Client: The target is a helix-turn-helix type 11 domain-containing protein from Psychromonas: MPISRTKTSFYRRLLLAHFIDNGINTVPKIMDEIDIPRRTAQDSIASLKDLDIVCSFKGALKDGEYIIESWGGISKGWVADNIDSMKSQLGY

The starting nanobody, numbered sequentially along its chain, is: QVQLVESGGGLVQPGRSLRLSCAASGYTFPGYRRAWYRQAPGKQRELVASINGVGTTKYADSVKGRFTISRDNGKNTVYLQMNSLKPEDTAVYYCNVRYDKYWGQGTQVTVSS

Folding the sequences together gives this model.
Amino acid sequence: MPISRTKTSFYRRLLLAHFIDNGINTVPKIMDEIDIPRRTAQDSIASLKDLDIVCSFKGALKDGEYIIESWGGISKGWVADNIDSMKSQLGY
Amino acid sequence: QVQLVESGGGLVQPGRSLRLSCAASGYTFPGYRRAWYRQAPGKQRELVASINGVGTTKYADSVKGRFTISRDNGKNTVYLQMNSLKPEDTAVYYCNVRYDKYWGQGTQVTVSS
Repeated sequence: MPISRTKTSFYRRLLLAHFIDNGINTVPKIMDEIDIPRRTAQDSIASLKDLDIVCSFKGALKDGEYIIESWGGISKGWVADNIDSMKSQLGY
Repeated sequence: QVQLVESGGGLVQPGRSLRLSCAASGYTFPGYRRAWYRQAPGKQRELVASINGVGTTKYADSVKGRFTISRDNGKNTVYLQMNSLKPEDTAVYYCNVRYDKYWGQGTQVTVSS
């Protein structure tokens, strides 16, 4: 059964939050990691707040980095344990 | 505590081949971007080859067609096959994970007559 668009959006946001929490924390690094367009990376980061994940940007626009301040109700341990499965289901 | 251990360096004659290996331990996500950099004496460290989380490879122009990066996720190991070696390839070769975050100790490659 193909993965729904709702699940795809959810998993991509979790994957990017996981990347940010693990040092892949700029748009160029994220784009280089999984070959996604800049707009897709930016939109996914901007939508983390819809999951109650608090993500902030620190530093100058060209040289700044994202930081995950809070995972809200999302278990980051579960995300880490399932990250390979999520990547695979996203086609990455 | 991620550890990266390079191996396979040595002294070889021009035109010969070497295969470098980089084994990672303590690293739980083997599908992340892996890279090889090199640093010759008196020069800045430069990217040689990378393979990202979806398998896309990139190479420095100076090594295209001669070097091949690959990985074995089951062994958490990345390789650099270096063919047609030139004296200009002489350097310490470092493997890298997560851009600036994790580096190995380096392995010396010397290409000399």

Consultant: Every effect described rests on a model's rating of a predicted interface, so structures and outcomes are computed, not measured.

Client: The first step puts asparagine in place of the binder's Tyr99, which lies against target Ile24 and Lys29 and hydrogen-bonds to Asp32 and the Lys29 backbone. What happens?

Consultant: The design ranks far lower, with no reliable binding arrangement. Asparagine is probably too small to replace the ring's packing.

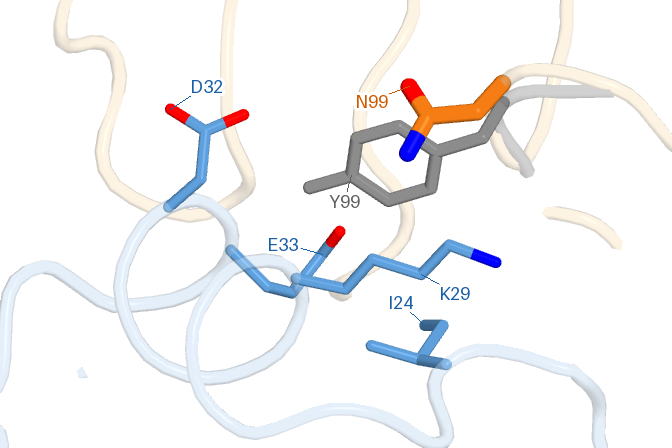
Asparagine (orange) in place of Tyr99 (gray), overlaid on the earlier pose, with target Ile24, Lys29 and Asp32 in blue. Here and below, any dashes link polar atoms that lie close in one sampled model; the description keeps to bonds found in a majority of the models.

Client: What about isoleucine in place of that Tyr99, with serine in place of Gly53, whose backbone bonds to target Glu33 and Lys87?

Consultant: Binding is much less likely, by the model, which cannot place the nanobody confidently. Either change could be responsible.

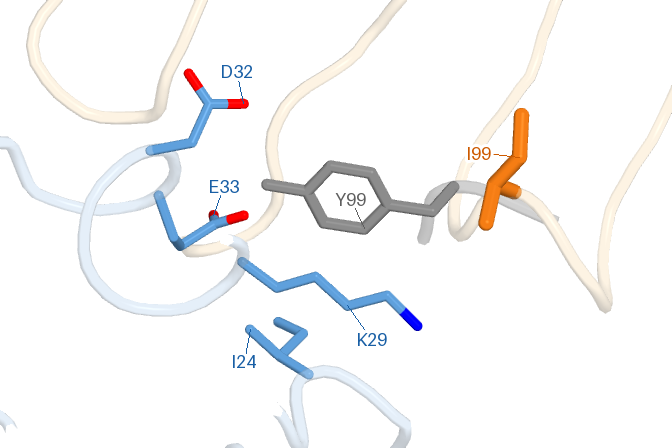
Isoleucine in place of Tyr99, overlaid on the earlier pose beside target Ile24, Lys29 and Asp32.

Client: And arginine in place of Gly53, plus asparagine in place of Tyr32, which bonds to target His18 and touches Phe19 and Ile24?

Consultant: That pair ranks far lower, and its position is uncertain. Target Lys87 might repel arginine, but the changes aren't separated here.

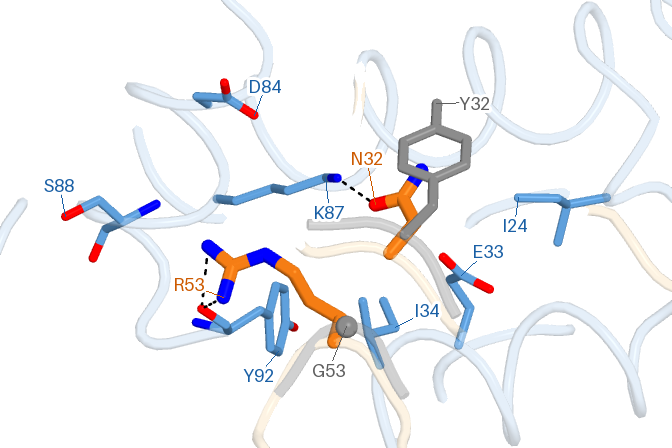
Asparagine in place of Tyr32 and arginine in place of Gly53, near target Glu33, Ile34 and Lys87.

Client: Suppose the only change is serine in place of Gly53?

Consultant: It ranks about the same. Serine keeps the backbone bond to target Glu33 and adds contact there, but loses the Lys87 bond. This tolerance points to isoleucine at binder position 99 as the earlier problem.

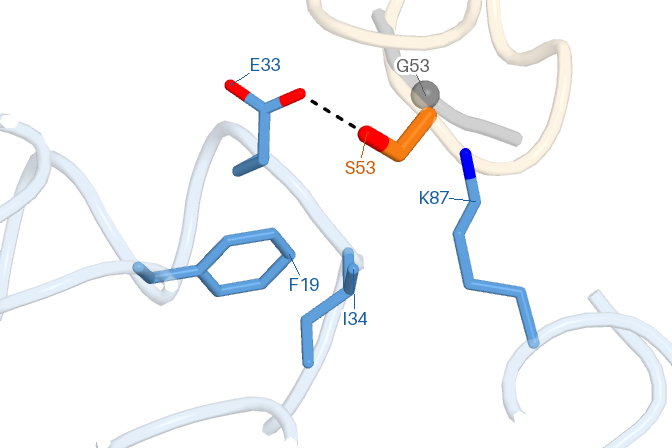
Serine in place of Gly53, with target Phe19, Glu33, Ile34 and Lys87.

Client: How about glutamine in place of Val54, which rests on target Ile34, Asp35 and Tyr92?

Consultant: This is predicted to bind more tightly and becomes the parent sequence, the basis for further changes. Glutamine still touches target Asp35 and Tyr92, and a new hydrogen bond to the Asp35 backbone plausibly explains the gain.

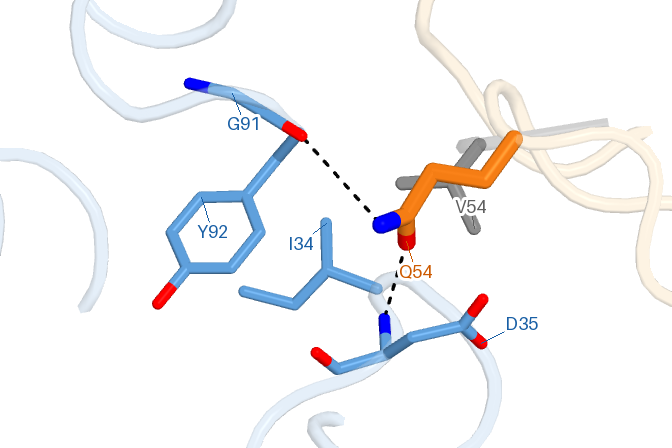
Glutamine in place of Val54, beside target Ile34, Asp35 and Tyr92.

Client: Binder Tyr32 now bonds to target His18 and touches Ile83. What does phenylalanine in its place do?

Consultant: It ranks lower than the parent sequence. The ring only grazes target Glu33, suggesting that the hydroxyl helps hold tyrosine in position.

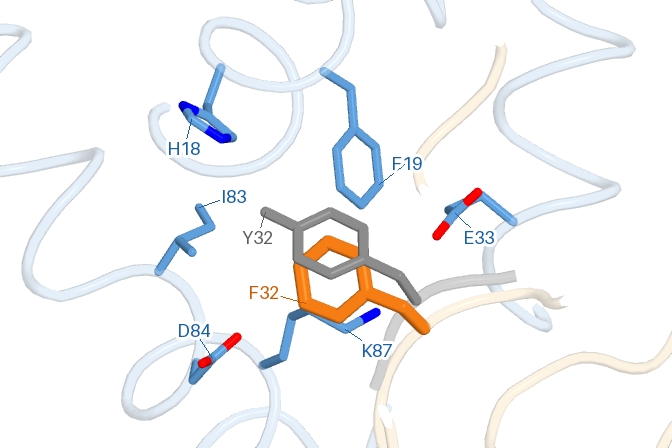
Phenylalanine in place of Tyr32, with target His18, Glu33 and Ile83.

Client: Take aspartate in place of Gly31, asparagine in place of Tyr32 and tryptophan in place of Arg98. The glycine backbone bonds to target Lys87, and the arginine to target Asn22.

Consultant: Predicted binding is weaker. Tryptophan covers target His18, Phe19, Asn22 and Ile24, while asparagine bonds to Lys87, which aspartate hardly reaches. The added packing apparently cannot offset the lost bonds.

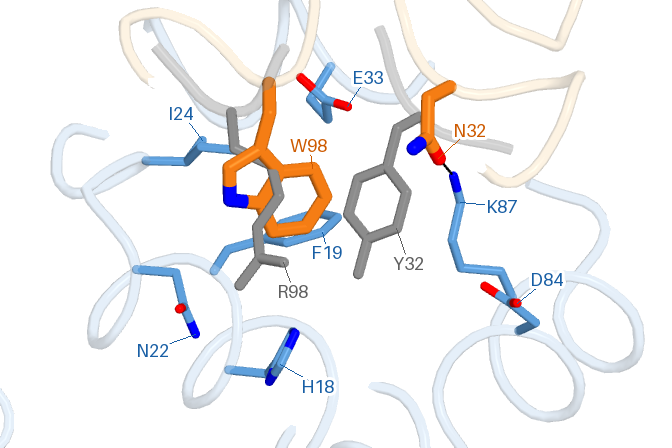
Tryptophan in place of Arg98 and asparagine in place of Tyr32, near target His18, Asn22 and Lys87.

Client: Next come isoleucine in place of Pro30, lysine in place of Tyr32 and tyrosine in place of Asn52. The proline brushes target Asp84, and the asparagine bonds to target Asp35.

Consultant: Together they rank far lower, leaving no dependable pose. Lost hydrogen bonds may contribute, though no single change can be blamed.

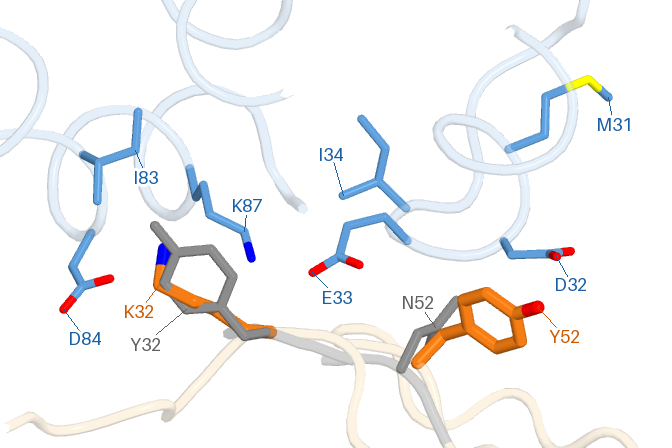
Tyrosine in place of Asn52 and lysine in place of Tyr32, overlaid on the earlier pose near target Asp32, Glu33 and Lys87.

Client: What of leucine in place of Gly31, with its backbone bond to target Lys87?

Consultant: The ranking is essentially unchanged. Leucine leans on that lysine and keeps the bond, which presumably needs no particular side chain.

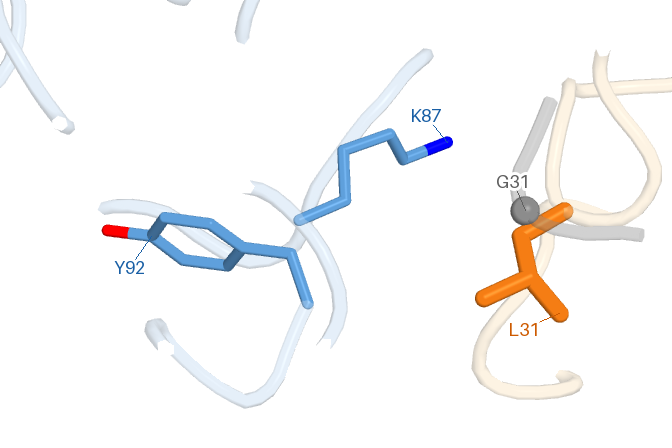
Leucine in place of Gly31, beside target Lys87 and Tyr92.

Client: And arginine in place of Tyr99, which still touches target Ile24 and Lys29 and bonds to Asp32?

Consultant: By the model, it is much less likely to bind. No convincing complex forms, perhaps because a flexible, positive side chain substitutes poorly for a ring beside target Lys29.

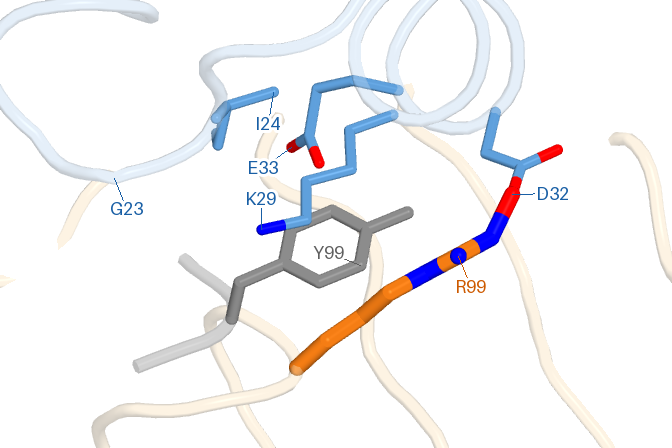
Arginine in place of Tyr99, with target Ile24, Lys29 and Asp32.

Client: Does phenylalanine in place of Tyr27, which only skims target Ala80, matter?

Consultant: It ranks about level with the parent sequence. The new ring makes no lasting contact, so this position seems peripheral.

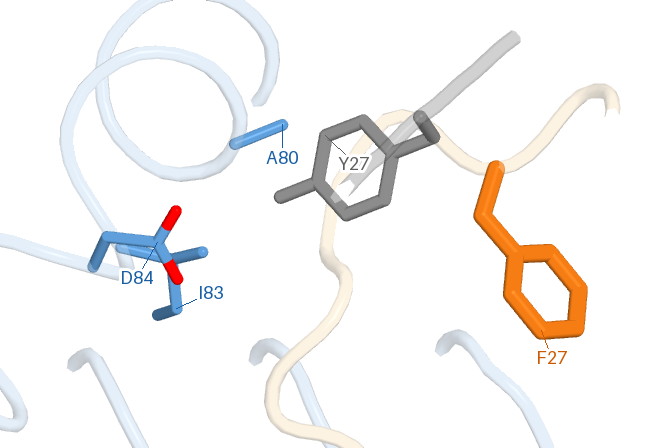
Phenylalanine in place of Tyr27, near target Ala80, Ile83 and Asp84.

Client: What about isoleucine in place of Gln54, which bonds to the target's Asp35 backbone and touches Tyr92?

Consultant: It is predicted to bind much more weakly, with no trustworthy pose. Isoleucine cannot make that bond, but neither can the tolerated valine, so its extra bulk may also fit poorly.

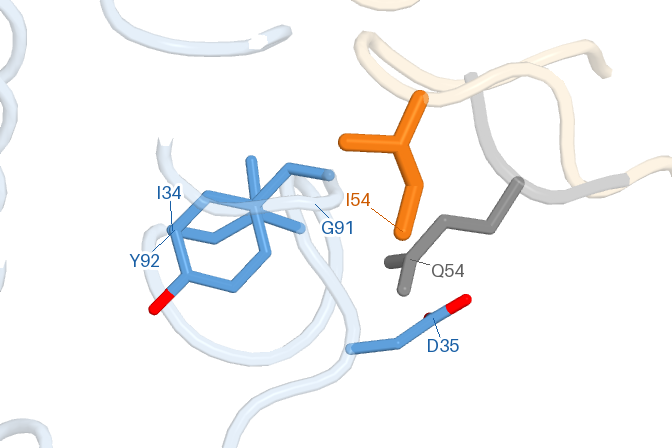
Isoleucine in place of Gln54, beside target Ile34, Asp35 and Tyr92.

Client: How does asparagine in place of Tyr32, the partner of target His18 and Ile83, fare alone?

Consultant: It ranks lower. The nanobody shifts, asparagine bonds to target Glu33 and Lys87, and binder Tyr99 leaves target Ile24. Tyrosine at position 32 seems to steady the parent arrangement.

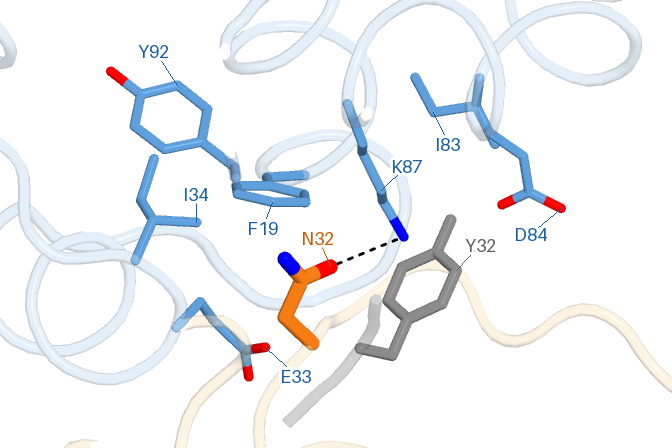
Asparagine in place of Tyr32, with target Glu33, Ile83 and Lys87.

Client: Consider valine in place of Tyr32, phenylalanine in place of Tyr99 and tryptophan in place of Thr56, which bonds to target Asp35.

Consultant: The model makes binding far less likely and settles on no clear arrangement. Each change removes a hydrogen-bonding hydroxyl, so the losses may add up.

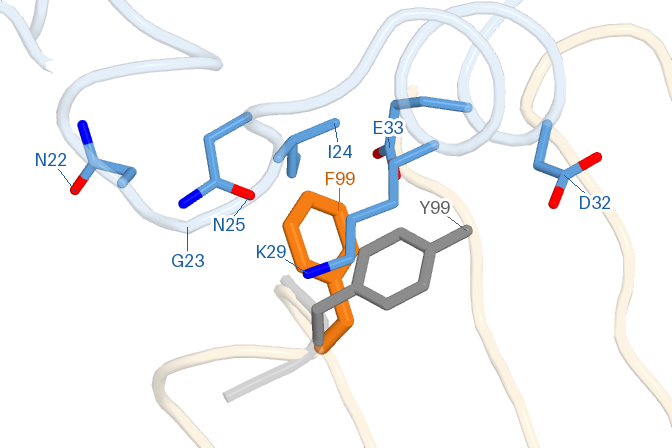
Phenylalanine in place of Tyr99, overlaid on the earlier pose near target Ile24, Lys29 and Asp32.

Client: And methionine in place of Gln54, threonine in place of Lys58 and leucine in place of Arg98? The old residues engage target Asp35, Asp32 and Asn22, respectively.

Consultant: This step ranks far lower, without a credible pose. Giving up hydrogen bonds and the lysine's salt bridge together may be too costly.

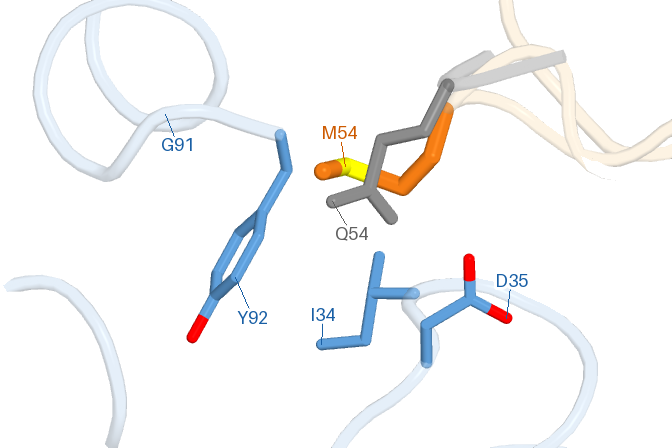
Methionine in place of Gln54, beside target Ile34, Asp35 and Tyr92.

Client: What follows from isoleucine in place of Thr28, which scarcely meets target Asp84?

Consultant: Predicted binding hardly moves, and the parent sequence stays. Isoleucine finds no steady partner, probably because it lies at the interface's edge.

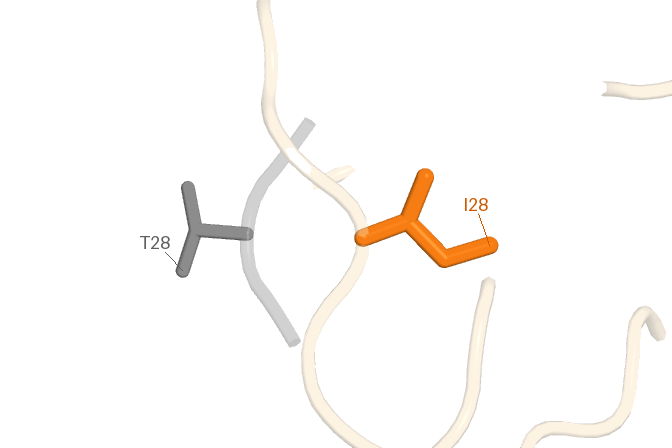
Isoleucine in place of Thr28, with no target residue close enough to draw.

Client: And glycine in place of Arg33, which lies along target Asp32 and Glu33 and bonds to the latter through its backbone?

Consultant: Much weaker binding is predicted, and the placement becomes unreliable. Glycine removes packing and positive charge beside an acidic patch, and may loosen the loop.

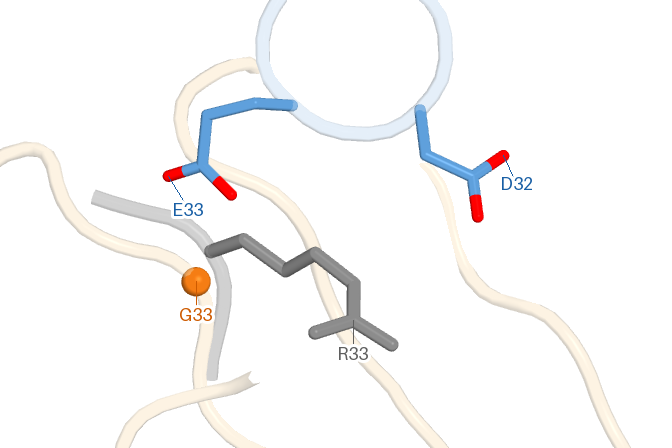
Glycine in place of Arg33, with target Asp32 and Glu33.

Client: Now take phenylalanine in place of Tyr32, tryptophan in place of Gly53 and threonine in place of Tyr99. The tyrosines bond to target His18 and Asp32, respectively, while the glycine just brushes target Glu33.

Consultant: The combination ranks higher and becomes the parent sequence. The pose shifts, with tryptophan nestling among target Leu15, Phe19, Glu33, Ile34, Lys87 and Tyr92. Phenylalanine meets target Phe19, Asn22, Ile24 and Glu33, while threonine has no stable contact. Filling that largely hydrophobic pocket probably compensates for the lost tyrosines, although no step isolates tryptophan.

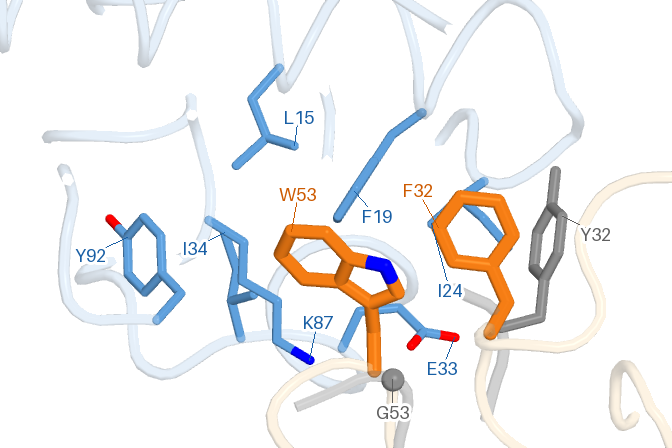
Tryptophan in place of Gly53 and phenylalanine in place of Tyr32, with the old binder overlaid on the new pose, near target Leu15, Phe19, Ile34 and Tyr92.

Client: What about isoleucine in place of Thr57, which has no regular partner, and leucine in place of Arg98, now against target Gly23 and Ile24?

Consultant: The pair is predicted to bind more tightly and is kept. Leucine touches the same residues, isoleucine has no steady contact, and binder Asp100 loses its salt bridge to target Lys29. Leucine may suit that nonpolar patch, but the contacts don't explain the gain.

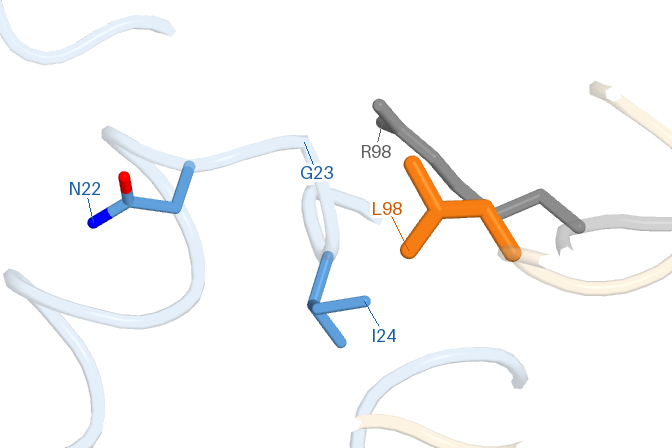
Leucine in place of Arg98, beside target Asn22, Gly23 and Ile24.

Client: Which design is best overall?

Consultant: That one, carrying Phe32, Trp53, Gln54, Ile57, Leu98 and Thr99, and ranking far higher than the start: QVQLVESGGGLVQPGRSLRLSCAASGYTFPGFRRAWYRQAPGKQRELVASINWQGTIKYADSVKGRFTISRDNGKNTVYLQMNSLKPEDTAVYYCNVLTDKYWGQGTQVTVSS

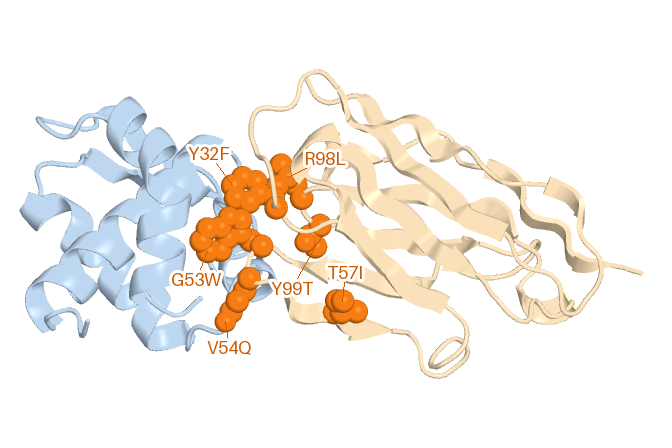
The final complex, with the target pale blue, the binder pale orange and the changed side chains as orange spheres.

Client: So what does this target want from a binder?

Consultant: The predictions favor a hydrophobic center: a large aromatic at binder position 53 reaching target Leu15, Phe19, Ile34 and Tyr92, accompanied by phenylalanine at 32 and leucine at 98 over target Ile24. These gains come in combinations, so individual credit is uncertain.

Around that center, they favor hydrogen bonds to the target's Asp32 to Asp35 stretch, from binder Arg33, Asn52 and Gln54. Glutamine has the clearest support, since it helps on its own, whereas the single changes at binder positions 27, 28 and 31 offer little.

They disfavor glycine at binder position 33, isoleucine at 54, and replacing Tyr32 or Tyr99 unless another anchor, apparently Trp53, takes over.